User: The target is a nucleotidyltransferase from Cytophagales, possibly just one domain of it: MTPKLKEVQAFFELLNKHVVEYMIIGGVAVNVHGYTRATGDLDIWYNPTEENYQKLLATIREFGFDTSEIENASKDPLKAFIRIPLESFYIELLAIIDGKLNYYEVYNRAYEFEINDKLTVKVIGYDDLIQNKIMARRVKDLDDIAQLERRRANNK

The starting design is a 68-residue minibinder: MKLEEISEEEIDKLVDELAEPDTPPGLYYILSLIIDSERKEKGLEPVDFRELKKRIEKVVKRKRKELQ

Predicted starting complex, target first:
């Protein structure tokens, strides 16, 4: 496995090691659910509780990044702006997403996606992904919704 | 050489460089992210994931056979 992929796999392993509450959203989630499009970054929604935020910061530190700028910018988990620069793209860590979605309800519906026999990650569920895209109302999100619905109908 | 042929050759080169025998299918979605980002740095259009997935699967399968 290439170093770039090993790095991303290691980040997921650390998220799970620290028992961080998170789920993959955005363009990667779109691709997991069967619509194919280019995506620029790895988007992750995390539960913005103080306890979970500290687990996330510990994860980022063990991954090898200094968290002091993140902590200095805001002590409020809901206002944290977190982007982890990888060589080819960013890991974007979001406290808040569009769609009036409740984190715990969405997490309970989230899809358990197997990376390999020892690593499973959480991905936002199909219906919640659609709701997130509708409420965002961006042009690319509307196209994502149309393609997802077309694929869902064809696969039944 | 046409632009289309250059783009197709660049896709095949990236997939061959980045896809390994031990690449689990669950990471193909992340591998496509890496490939699209490297293409963007070269001013190239992103690749449809369905097409890219097929290329990744072919290369992984070929490389796994080479290890037997």
């Amino acid at each position: 496995m290439t170093p770039k992929l090993k790095e991303v796999q290691a980040f997921f392993e650390l998220l799970n090691k620290h028992v961080v509450e998170y789920m993959i959203i955005g363009g990667v989630a779109v691709n997991v659910h069967g619509y194919t499009r280019a995506t620029g970054d790895l988007d992750i929604w995390y539960n913005p509780t103080e306890e979970n935020y500290q687990k996330l910061l510990a994860t980022i530190r063990e991954f090898g990044f200094d968290t002091s700028e993140i902590e200095n910018a805001s002590k409020d988990p809901l206002k944290a702006f977190i982007r982890i620069p990888l060589e080819s793209f960013y890991i974007e860590l979001l406290a808040i997403i569009d769609g009036k979605l409740n984190y715990y309800e969405v997490y309970n519906r989230a899809y358990e996606f197997e990376i390999n026999d020892k690593l499973t990650v959480k991905v936002i569920g199909y219906d919640d992904l659609i709701q997130n895209k509708i409420m965002a109302r961006r042009v690319k999100d509307l196209d994502d919704i149309a393609q997802l619905e077309r694929r869902r109908a064809n696969n039944k | 050489m046409k632009l289309e042929e250059i783009s197709e050759e660049e896709i095949d080169k990236l997939v061959d460089e980045l896809a390994e025998p031990d690449t689990p299918p669950g990471l193909y979605y992340i591998l496509s992210l890496i490939i699209d980002s490297e293409r963007k740095e070269k001013g190239l259009e992103p690749v449809d994931f369905r097409e890219l997935k097929k290329r990744i699967e072919k290369v992984v399968k070929r490389k796994r056979k080479e290890l037997q």

How does it sit?

Reply: Its second helix lies across a largely hydrophobic patch. Binder L27, I30, L31 and I34 gather around target L5, Y29 rests on target N31, V32 and F113, and L33 reaches target V28, T39 to L42, and F89. The preceding loop meets the target's N-terminus, while the following loop and third helix lie by target T36 and A38. All structures and binding changes here are computed predictions, not observations.

User: With that as the template, judge the D22I variant. D22 touches target M1 and hydrogen-bonds to its backbone. Does binding drop?

Reply: Yes, predicted binding drops sharply, and no reliable pose emerges. Isoleucine's side chain cannot hydrogen-bond, so the loop probably loses an anchor.

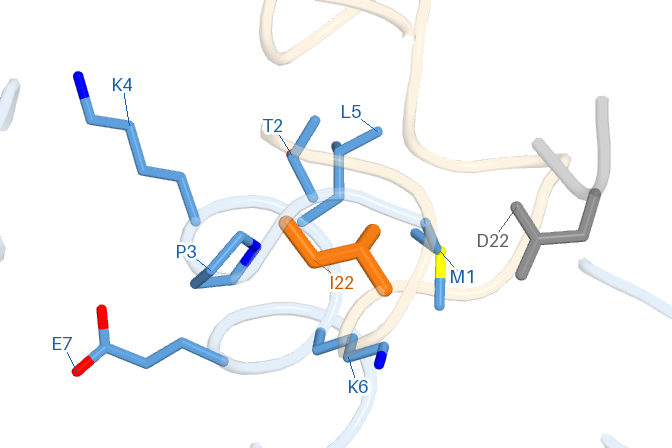
D22I laid onto the template's pose near target M1 and T2, with the old side chain gray, the new one orange and target residues blue. These views use one predicted model apiece and draw its polar contacts as dashes; the text counts only contacts that most of the models share.

User: L27 contacts target M1, L5, Q9 and I115, and L31 contacts target L5. Does L27F with L31I impair binding?

Reply: Yes, predicted binding is impaired. Both replacements keep the same partners, but binder D22 stops packing against target M1, and binder I34 leaves target L5. A rigid ring or a β-branched side chain may disturb the neighbours' fit.

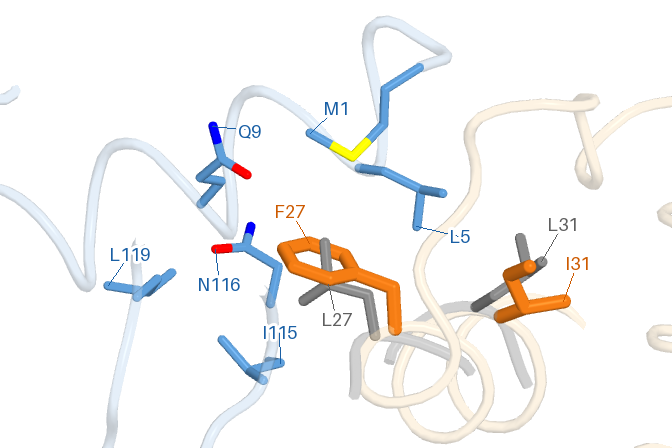
L27F and L31I by target M1, L5, Q9 and I115.

User: Y29 lies on target N31, V32 and F113, and D48 hydrogen-bonds to target T36. Should Y29W with D48E bind worse than the template?

Reply: No, it should bind about the same. The tryptophan shifts toward hydrophobic target residues including F12, I24 and L42, while E48 only grazes target T36 and binder P46 and F49 lose contacts. Gains and losses may cancel.

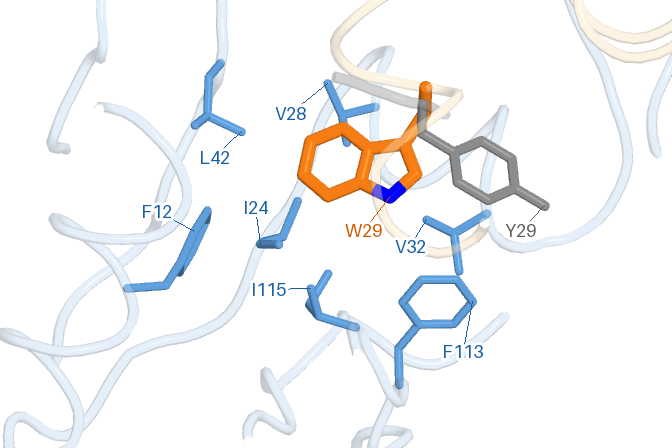
Y29W among target F12, I24, V28, L42 and F113.

User: E17 only brushes target T2, and E20 rests against target M1 and T2. Would E17L with E20D compromise the hold?

Reply: Yes, the predicted hold is far weaker, with no dependable pose. The shorter aspartate might reshape the loop, or leucine might suit an exposed position poorly, but no contacts are available to tell.

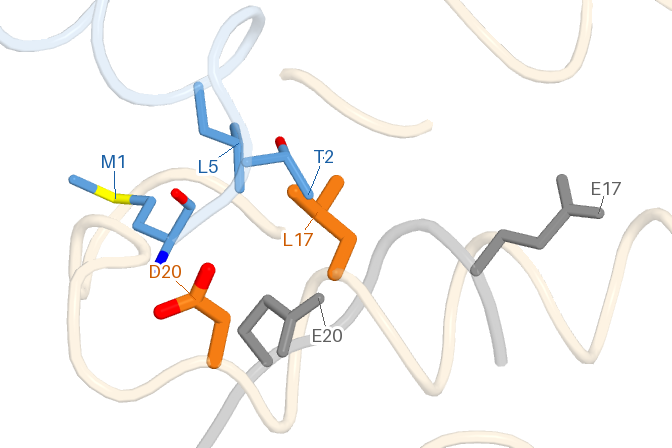
E17L and E20D laid onto the template's pose near target M1, T2 and L5.

User: Judge L27A with R50K. L27 spans target M1, L5, Q9 and I115, and R50 touches target T36, near the like-charged target R151. Does binding drop?

Reply: Yes, it drops in the prediction. K50 still touches target T36, but A27 reaches only target L5. Lost hydrophobic coverage is a plausible cause, though the mutations are not separated.

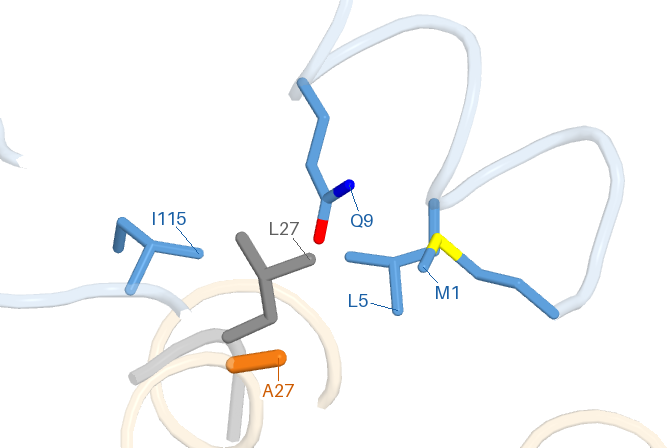
L27A facing target M1, L5, Q9 and I115.

User: Does L27M with L33A impair binding? L27 has those same partners, and L33 meets target V28, T39 to L42, and F89.

Reply: No, it improves predicted binding and becomes the template. M27 covers target L5, V8, Q9 and I115. A33 keeps only target F89, while binder S37 trades its hydrogen bond to target S88 for packing on target G40 and F89. A smaller residue may let the helix settle, with flexible methionine adapting, but neither mutation earns the credit alone.

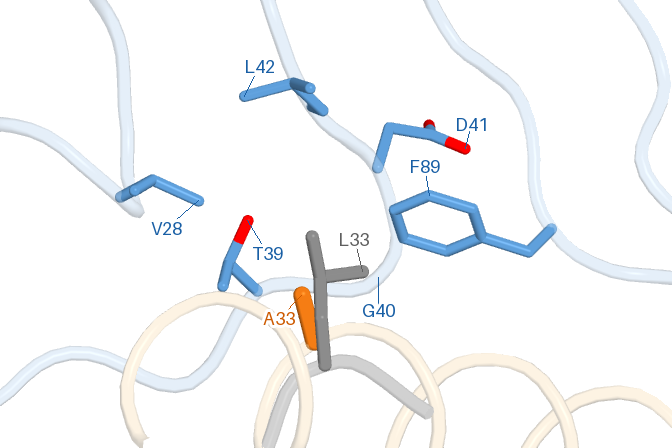
L33A beside target T39, G40, L42 and F89.

User: S37 now sits against target G40 and F89, and D48 hydrogen-bonds to target T36. Should S37A with D48P bind worse than the template?

Reply: No, it should bind better, and both mutations carry forward. A37 keeps the serine's partners, P48 merely skims target T36 to A38, and binder A33 gains target T39. Alanine favors a helix and has no hydroxyl to bury, which may help here. Proline might also stiffen the loop.

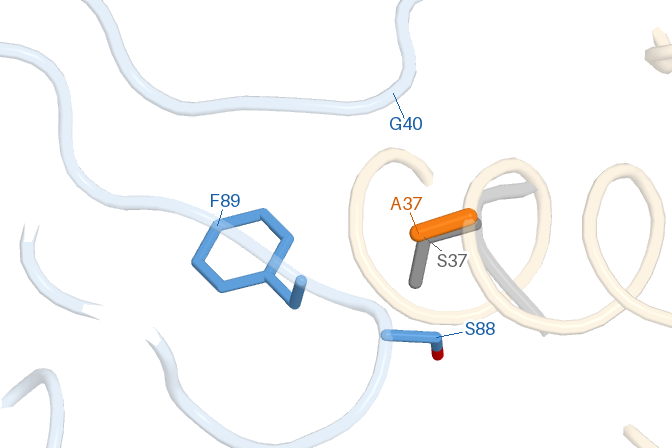
S37A next to target G40, S88 and F89.

User: I30 nestles among target L5, V8, F12, V28 and L42. Would I30W compromise the hold?

Reply: Yes, severely, according to the prediction. Tryptophan loses target L5 while reaching target I24, F113 and I115. The pocket seems to suit isoleucine's shape, and a wider reach does not ensure a better fit.

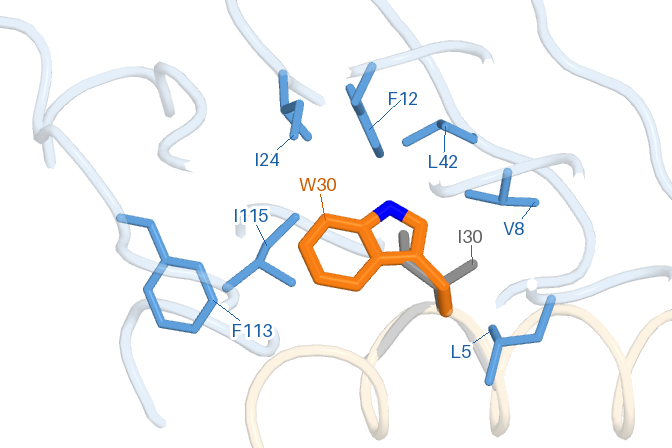
I30W among target V8, F12, I24, L42 and F113.

User: Judge T23K with I34L. T23 lightly touches target M1 and L5, and I34 contacts target K4, L5 and F89. Does binding drop?

Reply: Yes, predicted binding falls steeply and the pose becomes uncertain. Lysine adds positive charge near the target's N-terminus, and leucine changes the branching at a packed position. Either could be responsible.

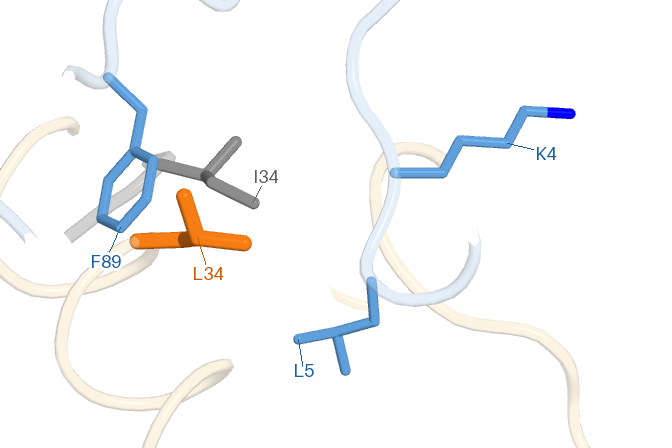
I34L by target K4, L5 and F89.

User: E20 leans on target M1 and T2. Does E20M impair binding?

Reply: No, predicted binding is left intact, and the template keeps E20. Methionine touches the same residues, suggesting that a long side chain serves here with or without a charge.

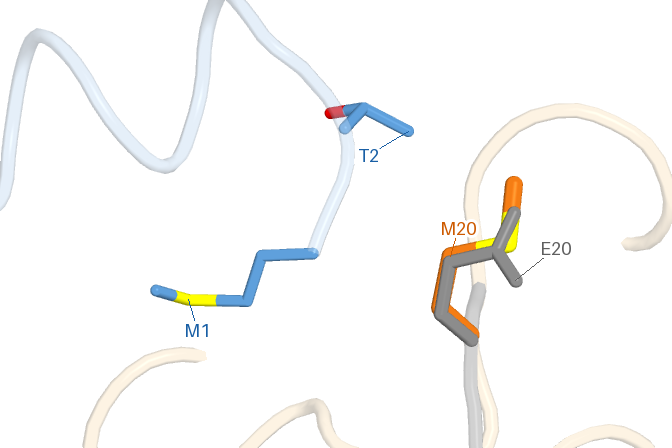
E20M alongside target M1 and T2.

User: I30 fills the pocket of target L5, V8, F12, V28 and L42, while V47 hardly reaches target A38. Should I30M with V47F bind worse?

Reply: Yes, it should bind worse than the template. M30 retains only target V8 and F12, and F47 stays marginal. Poorer filling of the pocket is the likelier explanation, though it is not isolated.

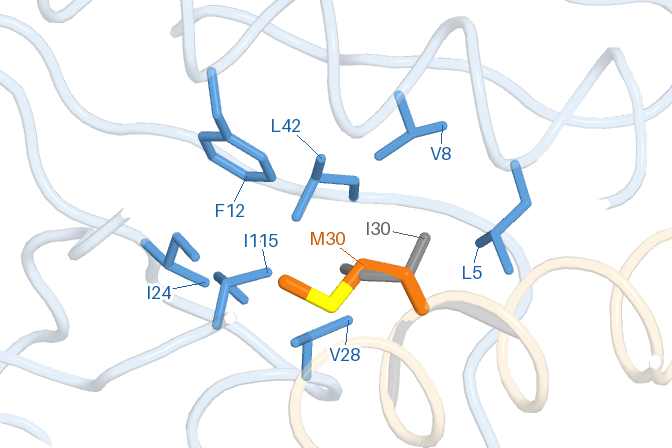
I30M near target L5, V8, F12, V28 and L42.

User: R50 has no consistent target contact in this template. Would R50Y compromise the hold?

Reply: Unlikely; the predicted hold stays about the same, so R50 remains. Y50 touches target T36 and hydrogen-bonds to it through its own backbone, a bond that needs no particular side chain.

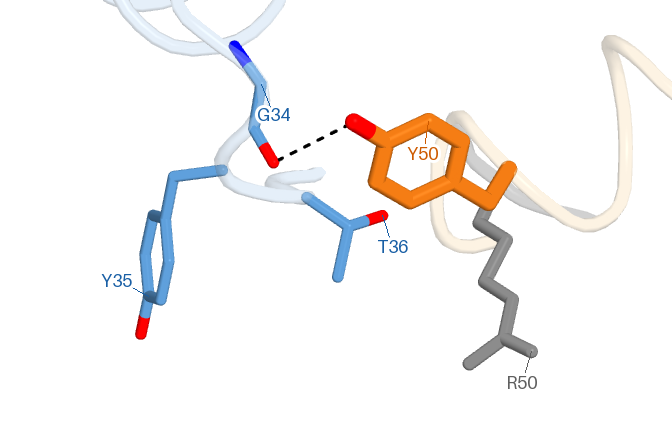
R50Y near target Y35 and T36.

User: Judge P48R. P48 just skims target T36, R37 and A38. Does binding drop?

Reply: No, it holds steady in the prediction, and P48 stays. Arginine only brushes target Y35, T36 and Q147. Proline thus looks dispensable, hinting that S37A contributes to the earlier gain.

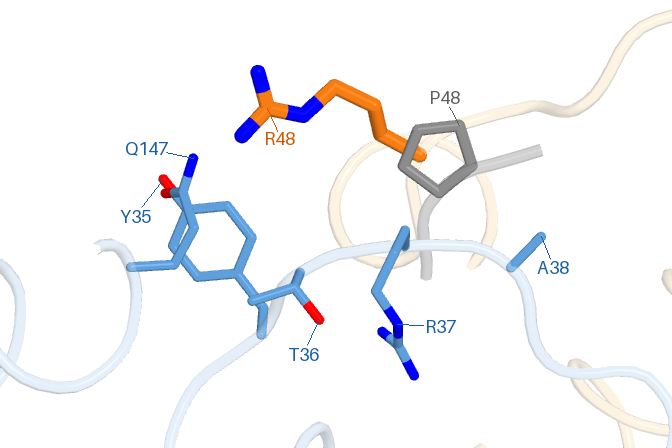
P48R near target Y35, T36 and Q147.

User: Y29 rests on target N31, V32 and F113. Does Y29E impair binding?

Reply: No, predicted binding is about unchanged, and Y29 is kept. Glutamate retains target N31 and V32 but loses F113, and binder I30 loses target V28 and L42. The contacts don't explain this tolerance, but the ring appears unnecessary.

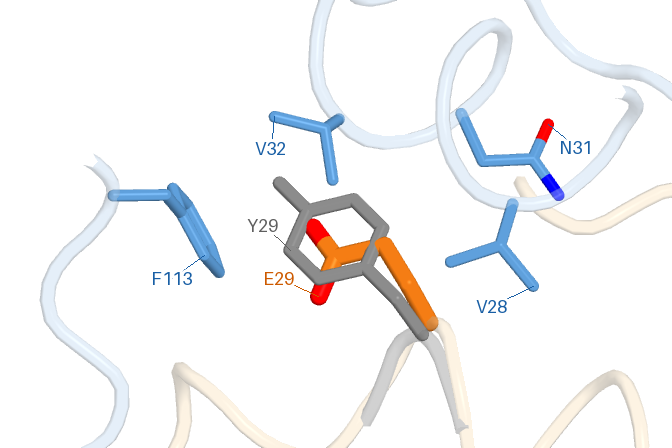
Y29E by target N31, V32 and F113.

User: D36 hydrogen-bonds to the backbone of target T39. Should D36N bind worse than the template?

Reply: No, it should bind better, and it becomes the template. N36 keeps the bond and also packs against target T39, while contact with target G40 passes from binder A37 to A33. A neutral amide probably costs less to bury against the loop than a charged carboxylate.

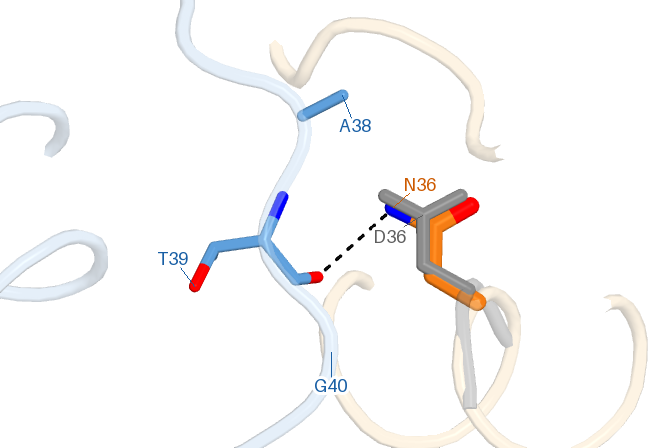
D36N beside target A38, T39 and G40.

User: L18 contacts target T2, and T23 faintly touches target M1 and L5. Would L18F with T23V compromise the hold?

Reply: Unlikely; the modelled hold is about the same, and neither is adopted. F18 stays on target T2 and V23 packs against target M1 and L5, but binder P24 leaves M1. Extra hydrophobicity at this edge seems to buy little.

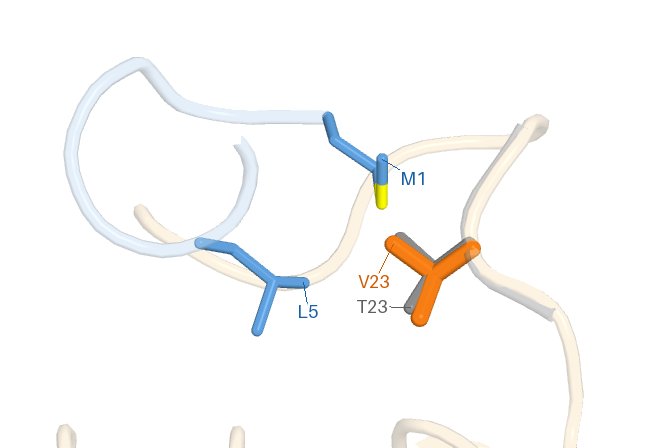
T23V next to target M1 and L5.

User: Judge A33L with R50K. A33 sits against target T39, G40 and F89, and R50 touches target T36 with a backbone hydrogen bond. Does binding drop?

Reply: Yes, the predicted drop is large. L33 meets target D41 and F89, K50 only grazes target T36, binder Y29 shifts off target V32 and F113, and binder I30 loses target L42. Leucine may displace the helix, although the lysine could contribute.

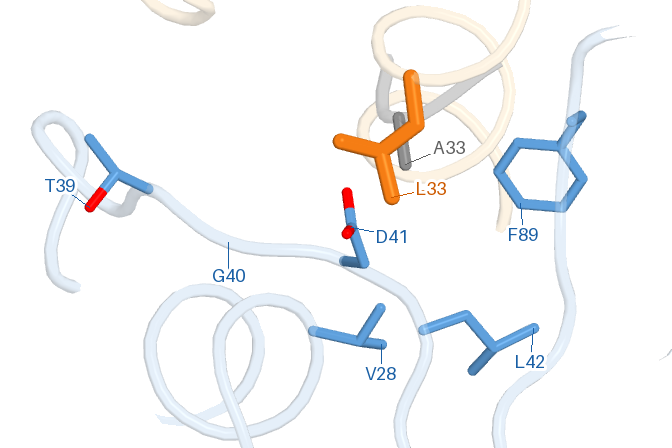
A33L by target T39, G40, D41 and F89.

User: M27 contacts target M1, L5, Q9 and I115, and A33 contacts target T39, G40 and F89. Does M27W with A33L impair binding?

Reply: Yes, predicted binding is impaired. W27 adds target V8 and L119, and L33 adds target V28, D41 and L42. However, binder N36 loses its hydrogen bond to target T39, and binder I30 again loses target L42. Both variants restoring leucine fare worse, consistent with crowding at 33, though each carries another mutation.

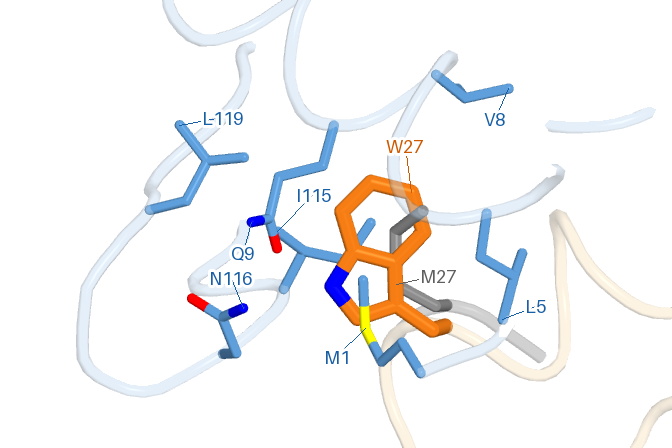
M27W among target M1, L5, Q9, I115 and L119.

User: Which design comes out best overall?

Reply: The one carrying L27M, L33A, D36N, S37A and D48P, which has a confidently modelled interface and is predicted to bind far better than the start: MKLEEISEEEIDKLVDELAEPDTPPGMYYILSAIINAERKEKGLEPVPFRELKKRIEKVVKRKRKELQ

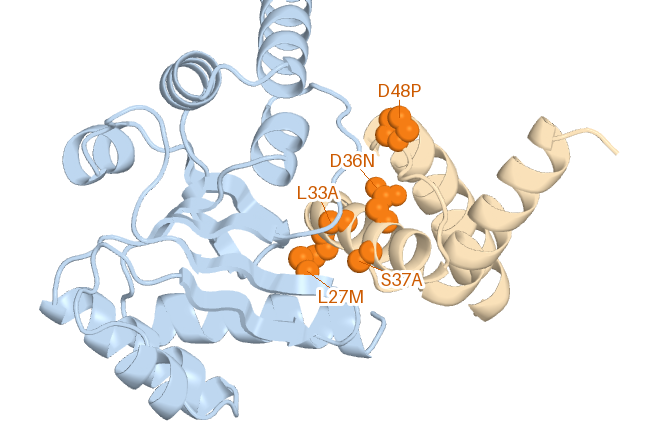
The final complex, with the target pale blue, the binder pale orange and the side chains that differ from the start as orange spheres.

User: What does this target want from a binder?

Reply: The predictions favor a closely fitted helix with medium-sized hydrophobic side chains around target L5: methionine at binder position 27, isoleucine at 30 and 34, and leucine at 31. Facing target T39, G40 and F89, they favor alanine at 33 and 37, with a neutral asparagine at 36 bonding to the target backbone. They also favor keeping D22's hydrogen bond to target M1. Binder E38 retains its salt bridge with target K4, though no variant tests it.

Positions 29 and 48 tolerate varied side chains, 20 accepts methionine and 50 accepts tyrosine. The clearest things to avoid are isoleucine at 22 and tryptophan at 30. On the less certain evidence of paired mutations, the predictions also disfavor aromatics or alanine at 27, methionine at 30 and leucine at 33. Throughout, fit appears to matter more than how far a side chain reaches.